The binder covers an exposed strand of the sulfur oxidation protein SoxY from Hyphomicrobiales, the loop that follows it and the start of the next strand.

Target sequence: MSLTRRHMLTRTIGTAACALALLAPKRMQAADGVQDFVWRLTGRAATPSDRLRLMMPAEFSTGYTVPMDISIDSPMTKSDHVKSVRVFAPKNPLVEVAQFHFVPERSLPRVSTRVRLAAPQHVVALAEMSDGSLLMAKAWVTVATNGCL

Starting minibinder, 68 residues: VDEKEFNYVIQQLKEQFKDGEPPKGQPAIPYPGDDEDYIRVVPLGKPVDVNNREELEKVAREVLEAIQ

Folding the sequences together gives this model.
């Protein structure tokens, strides 16, 4: 019975195969890496979005203080704002490296700071929006690992 | 503890805006975690008149709402 239902669901999703095929490359990449990491960490699926920009140098000479700029496309009103951003470095001893809380009508939807990265990795940012959605961005950063960590 | 956190936010606002000069970089309320490699911050984008008690207390309440 369950095998027949899987075949029926596959054929139903086969009719919507364009949606599944359009999602499969992103889903497979996310499930094998960042999305699986996010799900294990938060219990939620995050949506990759250009509304959340994580800007870091692709290469930096040290991991001790790597520049990080984050911006969120948001009007920062009470009804439509970013609530928080959490930043993760999966290869660090402490994986969550930053959390930012935003005040509607008072905060700008951007942050400029520096973080410590222990190794070359994808840095992951998650933005929780006022409507409850969870946006995701990632950036690859190569850092020197000269034993001074 | 709401009262401890409120007083902390009041002190941070007074410190960051006391001279009328902009802080170096983005004004922000640091909200430290348990680990030295962890950053927790409430970034602010508007000046705060720390000599106006009503405004100061209003902003502190807004910050506390944001971290809930």
């Amino acid at each position: 019975m369950s095998l027949t239902r899987r075949h029926m669901l596959t054929r139903t999703i086969g009719t919507a195969a364009c949606a599944l095929a359009l999602l499969a490359p992103k889903r497979m990449q996310a499930a094998d890496g960042v999305q699986d990491f996010v799900w294990r960490l938060t219990g939620r699926a995050a949506t990759p979005s250009d509304r959340l920009r994580l800007m870091m140098p692709a290469e930096f000479s040290t991991g001790y203080t790597v520049p990080m700029d984050i911006s969120i496309d948001s009007p920062m009103t009470k009804s439509d704002h970013v609530k928080s951003v959490r930043v993760f470095a999966p290869k660090n001893p402490l994986v969550e490296v930053a959390q930012f809380h935003f005040v509607p009508e008072r905060s700008l939807p951007r942050v400029s700071t520096r973080v410590r990265l222990a190794a070359p990795q994808h840095v992951v940012a998650l933005a929780e929006m006022s409507d409850g959605s969870l946006l995701m961005a990632k950036a690859w950063v190569t850092v020197a690992t000269n034993g001074c960590l | 503890v709401d009262e401890k956190e409120f007083n902390y936010v009041i002190q941070q606002l007074k410190e960051q805006f006391k001279d009328g000069e902009p802080p170096k970089g983005q004004p922000a309320i640091p909200y430290p975690g348990d680990d030295e490699d962890y950053i927790r911050v409430v970034p602010l984008g508007k000046p705060v008149d720390v000599n106006n008690r009503e405004e100061l207390e209003k902003v502190a309440r807004e910050v506390l709402e944001a971290i809930q």

Binder I39 and V41 pair their backbones with target V97, Q99 and H101, while the binder's second helix lies against target H101, V103 and R106. All structures and binding outcomes here are computational estimates, and none has been measured.

## Trial 1

What does Q26I+V42Y do, changing a binder loop and the second strand together?

Prediction: It comes out far behind the start and is dropped. Binder Q26 originally hydrogen-bonds to the backbone of target R110, and binder V42 rests against target H101. The variant cannot be placed reliably, so its contacts are unknown, and neither substitution can be blamed alone.

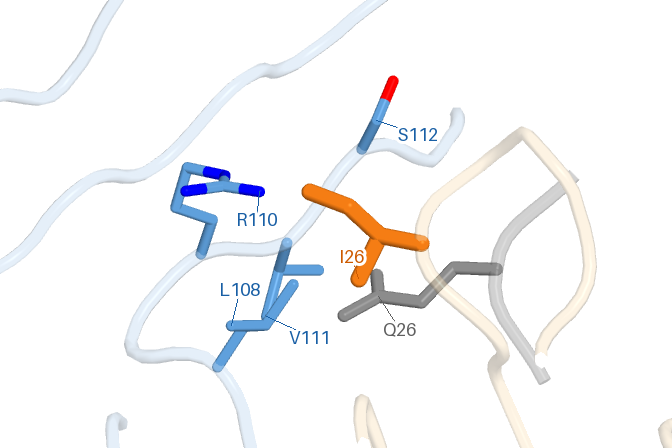
Q26I, with the old side chain gray, the new one orange, and target L108, R110, V111 and S112 blue. The close-ups each come from a single predicted structure, whose polar contacts are dashed; the text counts only contacts that most of the models share.

## Trial 2

What if I39R puts a charge in the loop leading into that strand?

Prediction: Modelled affinity holds level, and I39 stays. Both residues pair backbones with target V97 and Q99. Arginine trades packing against target A98 for a hydrogen bond to the backbone of target R114, perhaps an even exchange.

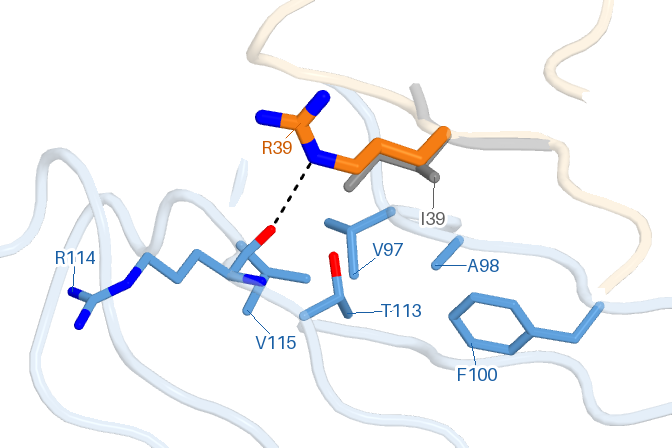
I39R beside target V97, A98 and R114.

## Trial 3

Does P47D, in the loop after the strand, matter?

Prediction: The computed effect is neutral, so proline remains. Either residue only grazes target R106, and the added carboxylate forms no salt bridge.

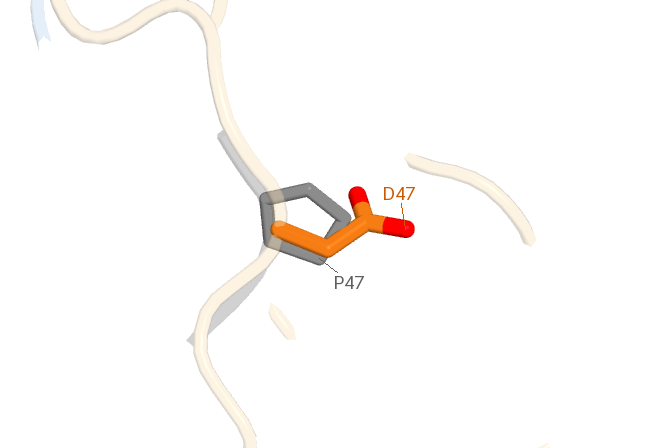
P47D, with no target residue near enough to draw.

## Trial 4

How does R40L fare on the second strand?

Prediction: It ties with the start and is set aside. Leucine loses arginine's hydrogen bond to target H101 but still lies against it, while binder P43 gains contact with target V111. That bond appears dispensable.

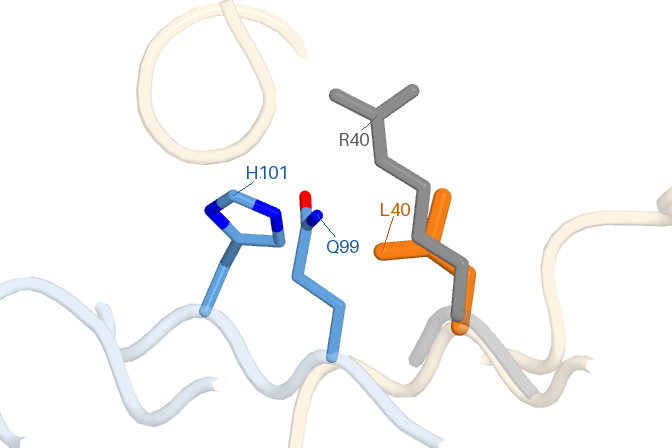
R40L beside target Q99 and H101.

## Trial 5

What happens when I39V+E62G trims side chains in a loop and the second helix?

Prediction: Expected binding is much the same, and neither is kept. Valine preserves isoleucine's contacts. Glycine gives up a salt bridge to target R106, but that arginine gains a bond to the backbone of binder P47 and no longer sits near the positive binder K58, which may compensate.

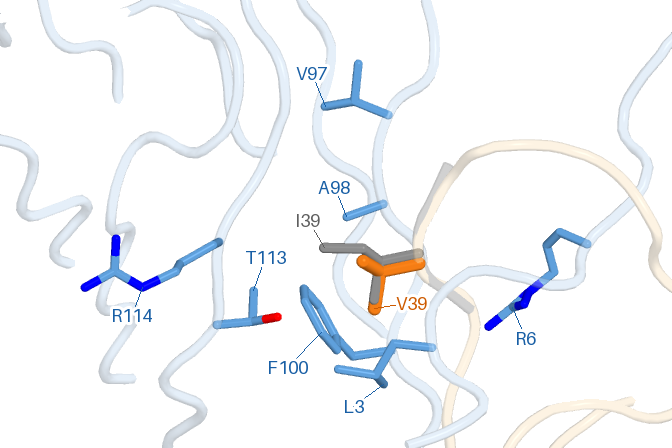
I39V near target V97 and A98, with the old binder overlaid on the new pose.

## Trial 6

What does a longer, charged loop residue do in Q26R?

Prediction: Computed affinity is about unchanged, so Q26 stays. Contact with target S112 replaces the hydrogen bond to the backbone of target R110, and binder I39 loses its packing against target A98.

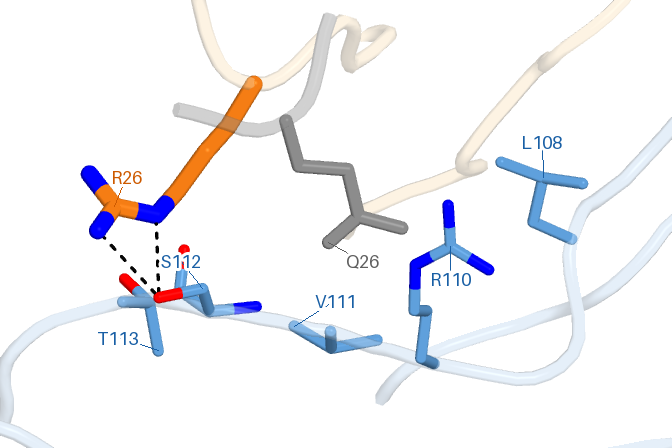
Q26R beside target R110 and S112.

## Trial 7

And Q26K+P47W, in separate loops?

Prediction: The pair draws level with the start and is left behind. Lysine loses the bond to target R110 and only brushes target S112, while tryptophan finds no lasting partner.

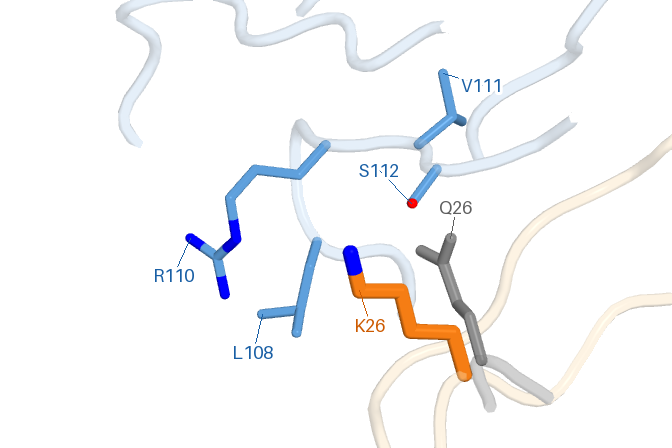
Q26K near target L108, R110 and S112.

## Trial 8

How do the loops respond to Q26H+G45A?

Prediction: Modelled binding holds steady, and neither is adopted. Histidine bonds to the backbone of target S112 instead of R110. Alanine keeps glycine's backbone bond to target R106 and reaches target L108, while binder Y38 loses its bond to target Q99.

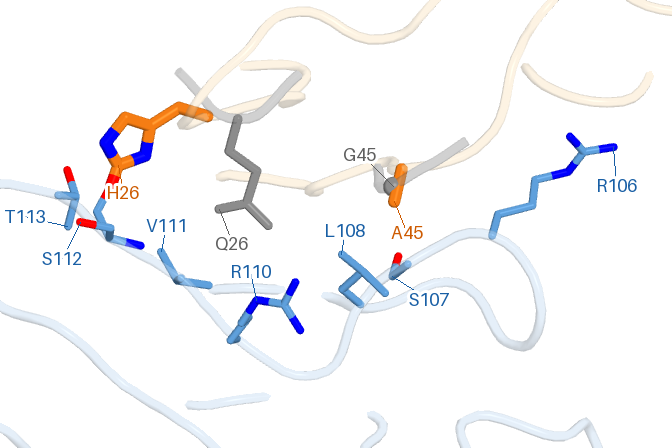
Q26H+G45A among target R106, L108, R110 and S112.

## Trial 9

What about a ring in that loop, G45F?

Prediction: It ranks alongside the start, which remains the best design so far. The backbone bond persists, and phenylalanine spreads over target R106, S107 and L108. Loss of the salt bridge between binder D37 and target R116 may offset this packing.

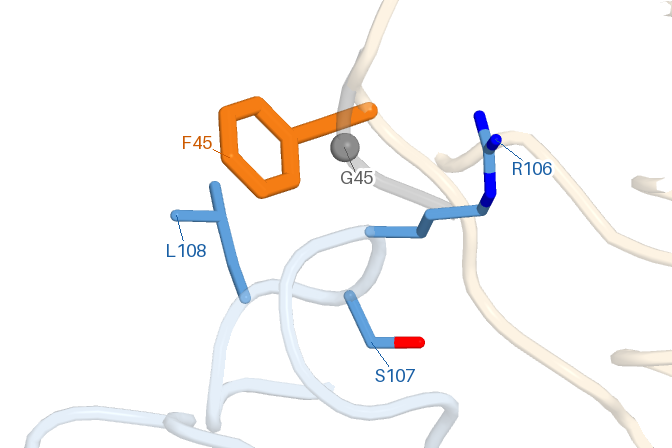
G45F beside target R106, S107 and L108.

## Trial 10

What follows from I39R+P43L, just before and within the second strand?

Prediction: Predicted affinity increases, and both are carried forward. Leucine retains proline's contacts with target F102 and S107 and reaches target V111. It also has the backbone NH that proline lacks, and pairs with target H101. Arginine keeps isoleucine's contacts. Since I39R alone is neutral, P43L probably drives the gain, though the two could cooperate.

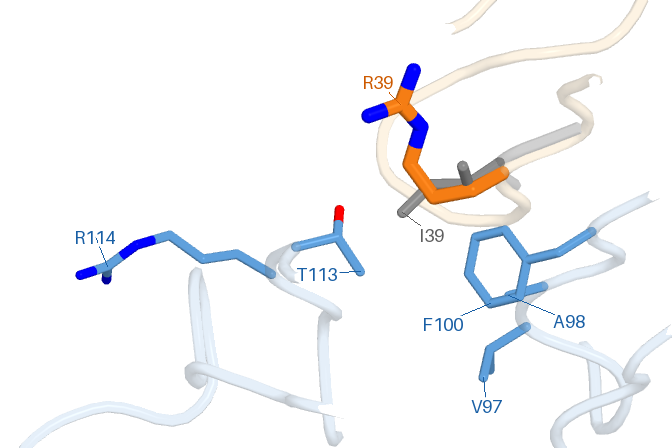
I39R near target V97, A98 and R114, with the old binder overlaid on the new pose.

## Trial 11

Does removing a loop charge with E36Q change anything?

Prediction: It matches the best design so far, and E36 stays. Glutamate's salt bridge to target R116 fades to a glancing contact, suggesting that this charge pair contributes little.

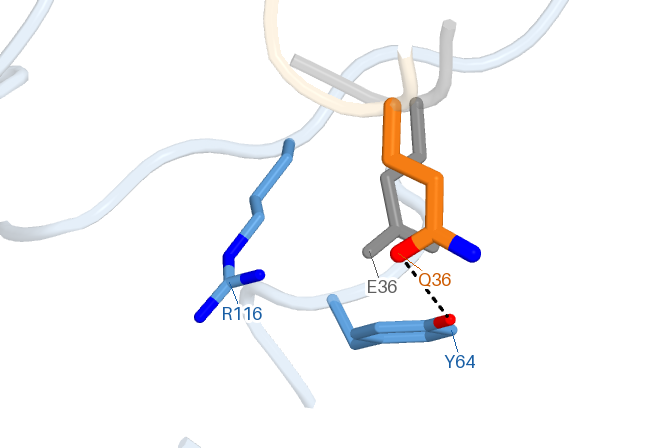
E36Q near target Y64 and R116.

## Trial 12

How does the paired strand take a larger side chain, V41F?

Prediction: The substitution is predicted to boost binding and is kept. Both residues pair with target Q99 and H101 and lie against target F100, but the ring may cover that aromatic neighbor more fully. New contacts between binder Y31 and target H101 could also contribute.

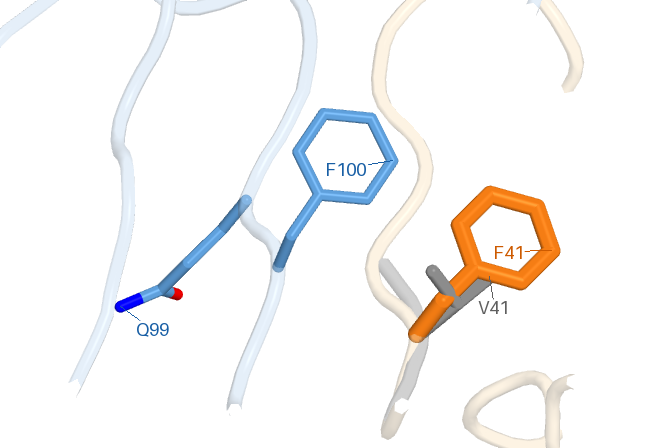
V41F beside target Q99 and F100.

## Trial 13

What does the same ring do farther along the strand, in L44F?

Prediction: Predicted affinity decreases, so leucine remains. Both residues merely skim target R106 and S107, leaving no local explanation. Elsewhere, binder E36 loses its salt bridge to target R116, and backbone bonding to target R106 shifts from binder K46 to G45.

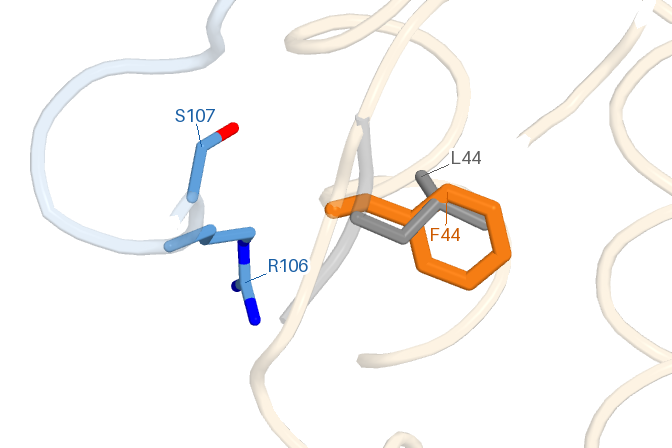
L44F near target R106 and S107.

## Trial 14

What if D35P places proline in the loop before the strand?

Prediction: The predicted effect is positive, and P35 joins the design. At this stage neither residue holds a contact with SoxY. Proline may restrict the loop favorably: binder R39 and R40 gain hydrogen bonds to target E96 and Q99, respectively, although the salt bridges to target R116 disappear.

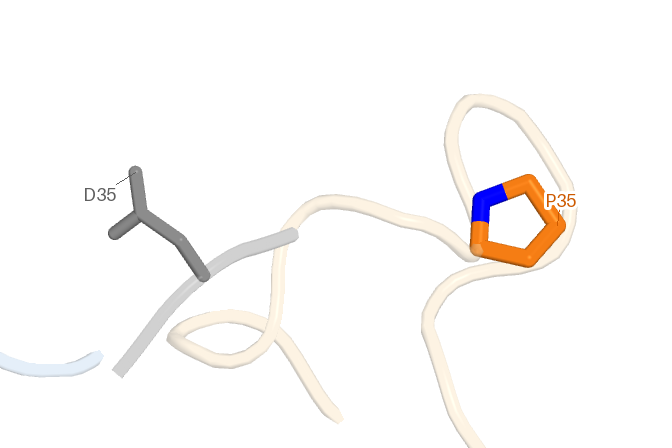
D35P, with the old binder overlaid on the new pose and no target residue close enough to draw.

## Trial 15

And removing a proline from the first strand, with P27A?

Prediction: It comes out ahead in the prediction and is retained. Neither residue steadily touches SoxY, so the effect is probably indirect. Alanine may suit the strand better, letting binder L44 settle into its new contacts with target V103 and R106.

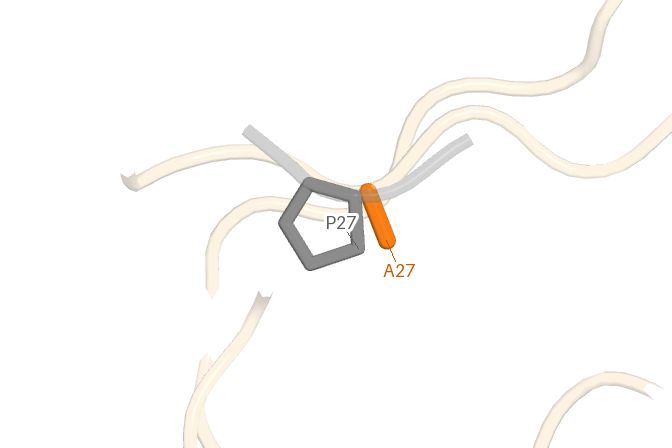
P27A, with no target residue within drawing range.

## Trial 16

How does a more flexible side chain, L43M, behave on the second strand?

Prediction: Expected affinity stays about the same, and leucine is retained. Methionine, also hydrophobic, touches the same target F100, F102 and V111 and preserves the backbone bonds.

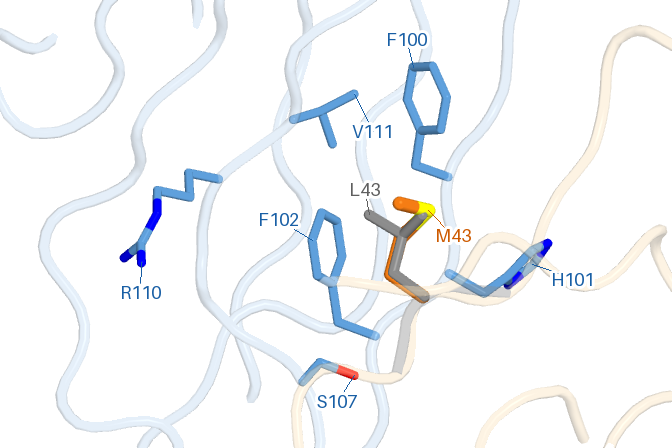
L43M among target F100, F102 and V111.

## Trial 17

What do polar side chains do in the strand and helix, with L43N+V59Q?

Prediction: The pair is predicted to diminish binding and is dropped. Asparagine keeps the backbone bonds and adds a bond to target R110, but loses contact with target F100 and V111. Glutamine lies against target R106 as valine does, adding a hydrogen bond. Lost hydrophobic packing is a plausible cause, though neither substitution is tested alone.

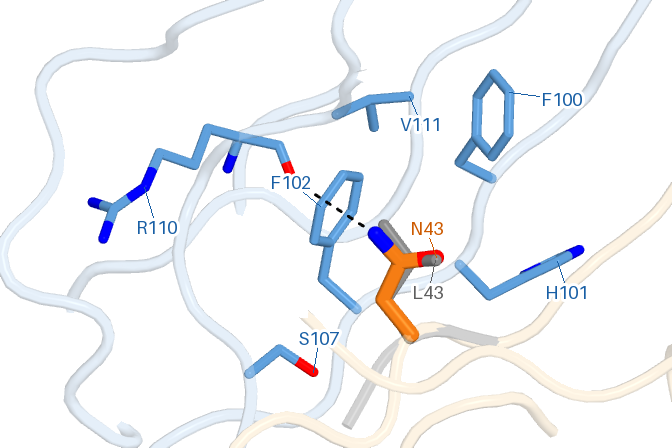
L43N among target F100, F102, R110 and V111.

## What this target wants

The best design overall comes from trial 15. It carries P27A+D35P+I39R+V41F+P43L and comes out far ahead of the start in the prediction.

Final sequence: VDEKEFNYVIQQLKEQFKDGEPPKGQAAIPYPGDPEDYRRFVLLGKPVDVNNREELEKVAREVLEAIQ

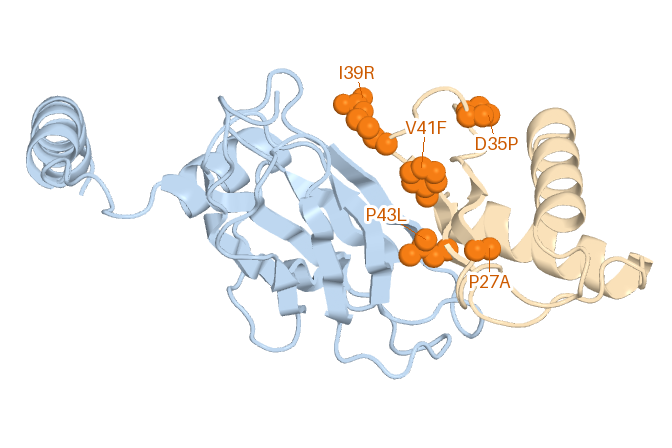
The final complex, with the target pale blue, the binder pale orange and the substituted side chains as orange spheres.

The predictions favor a binder whose positions 39, 41 and 43 pair backbones with target Q99 and H101. They prefer phenylalanine at 41, against target F100, and leucine or methionine at 43, against target F100, F102 and V111. Position 39 tolerates hydrophobic residues or arginine. Binder L44 and the second helix cover target V103 and R106, while alanine at 27 and proline at 35 seem to help indirectly.

Extra bulk at binder position 45 brings no predicted gain, and individual salt bridges appear expendable. The predictions argue against phenylalanine at 44, probably proline at 43, the pair L43N+V59Q and, most strongly, Q26I+V42Y.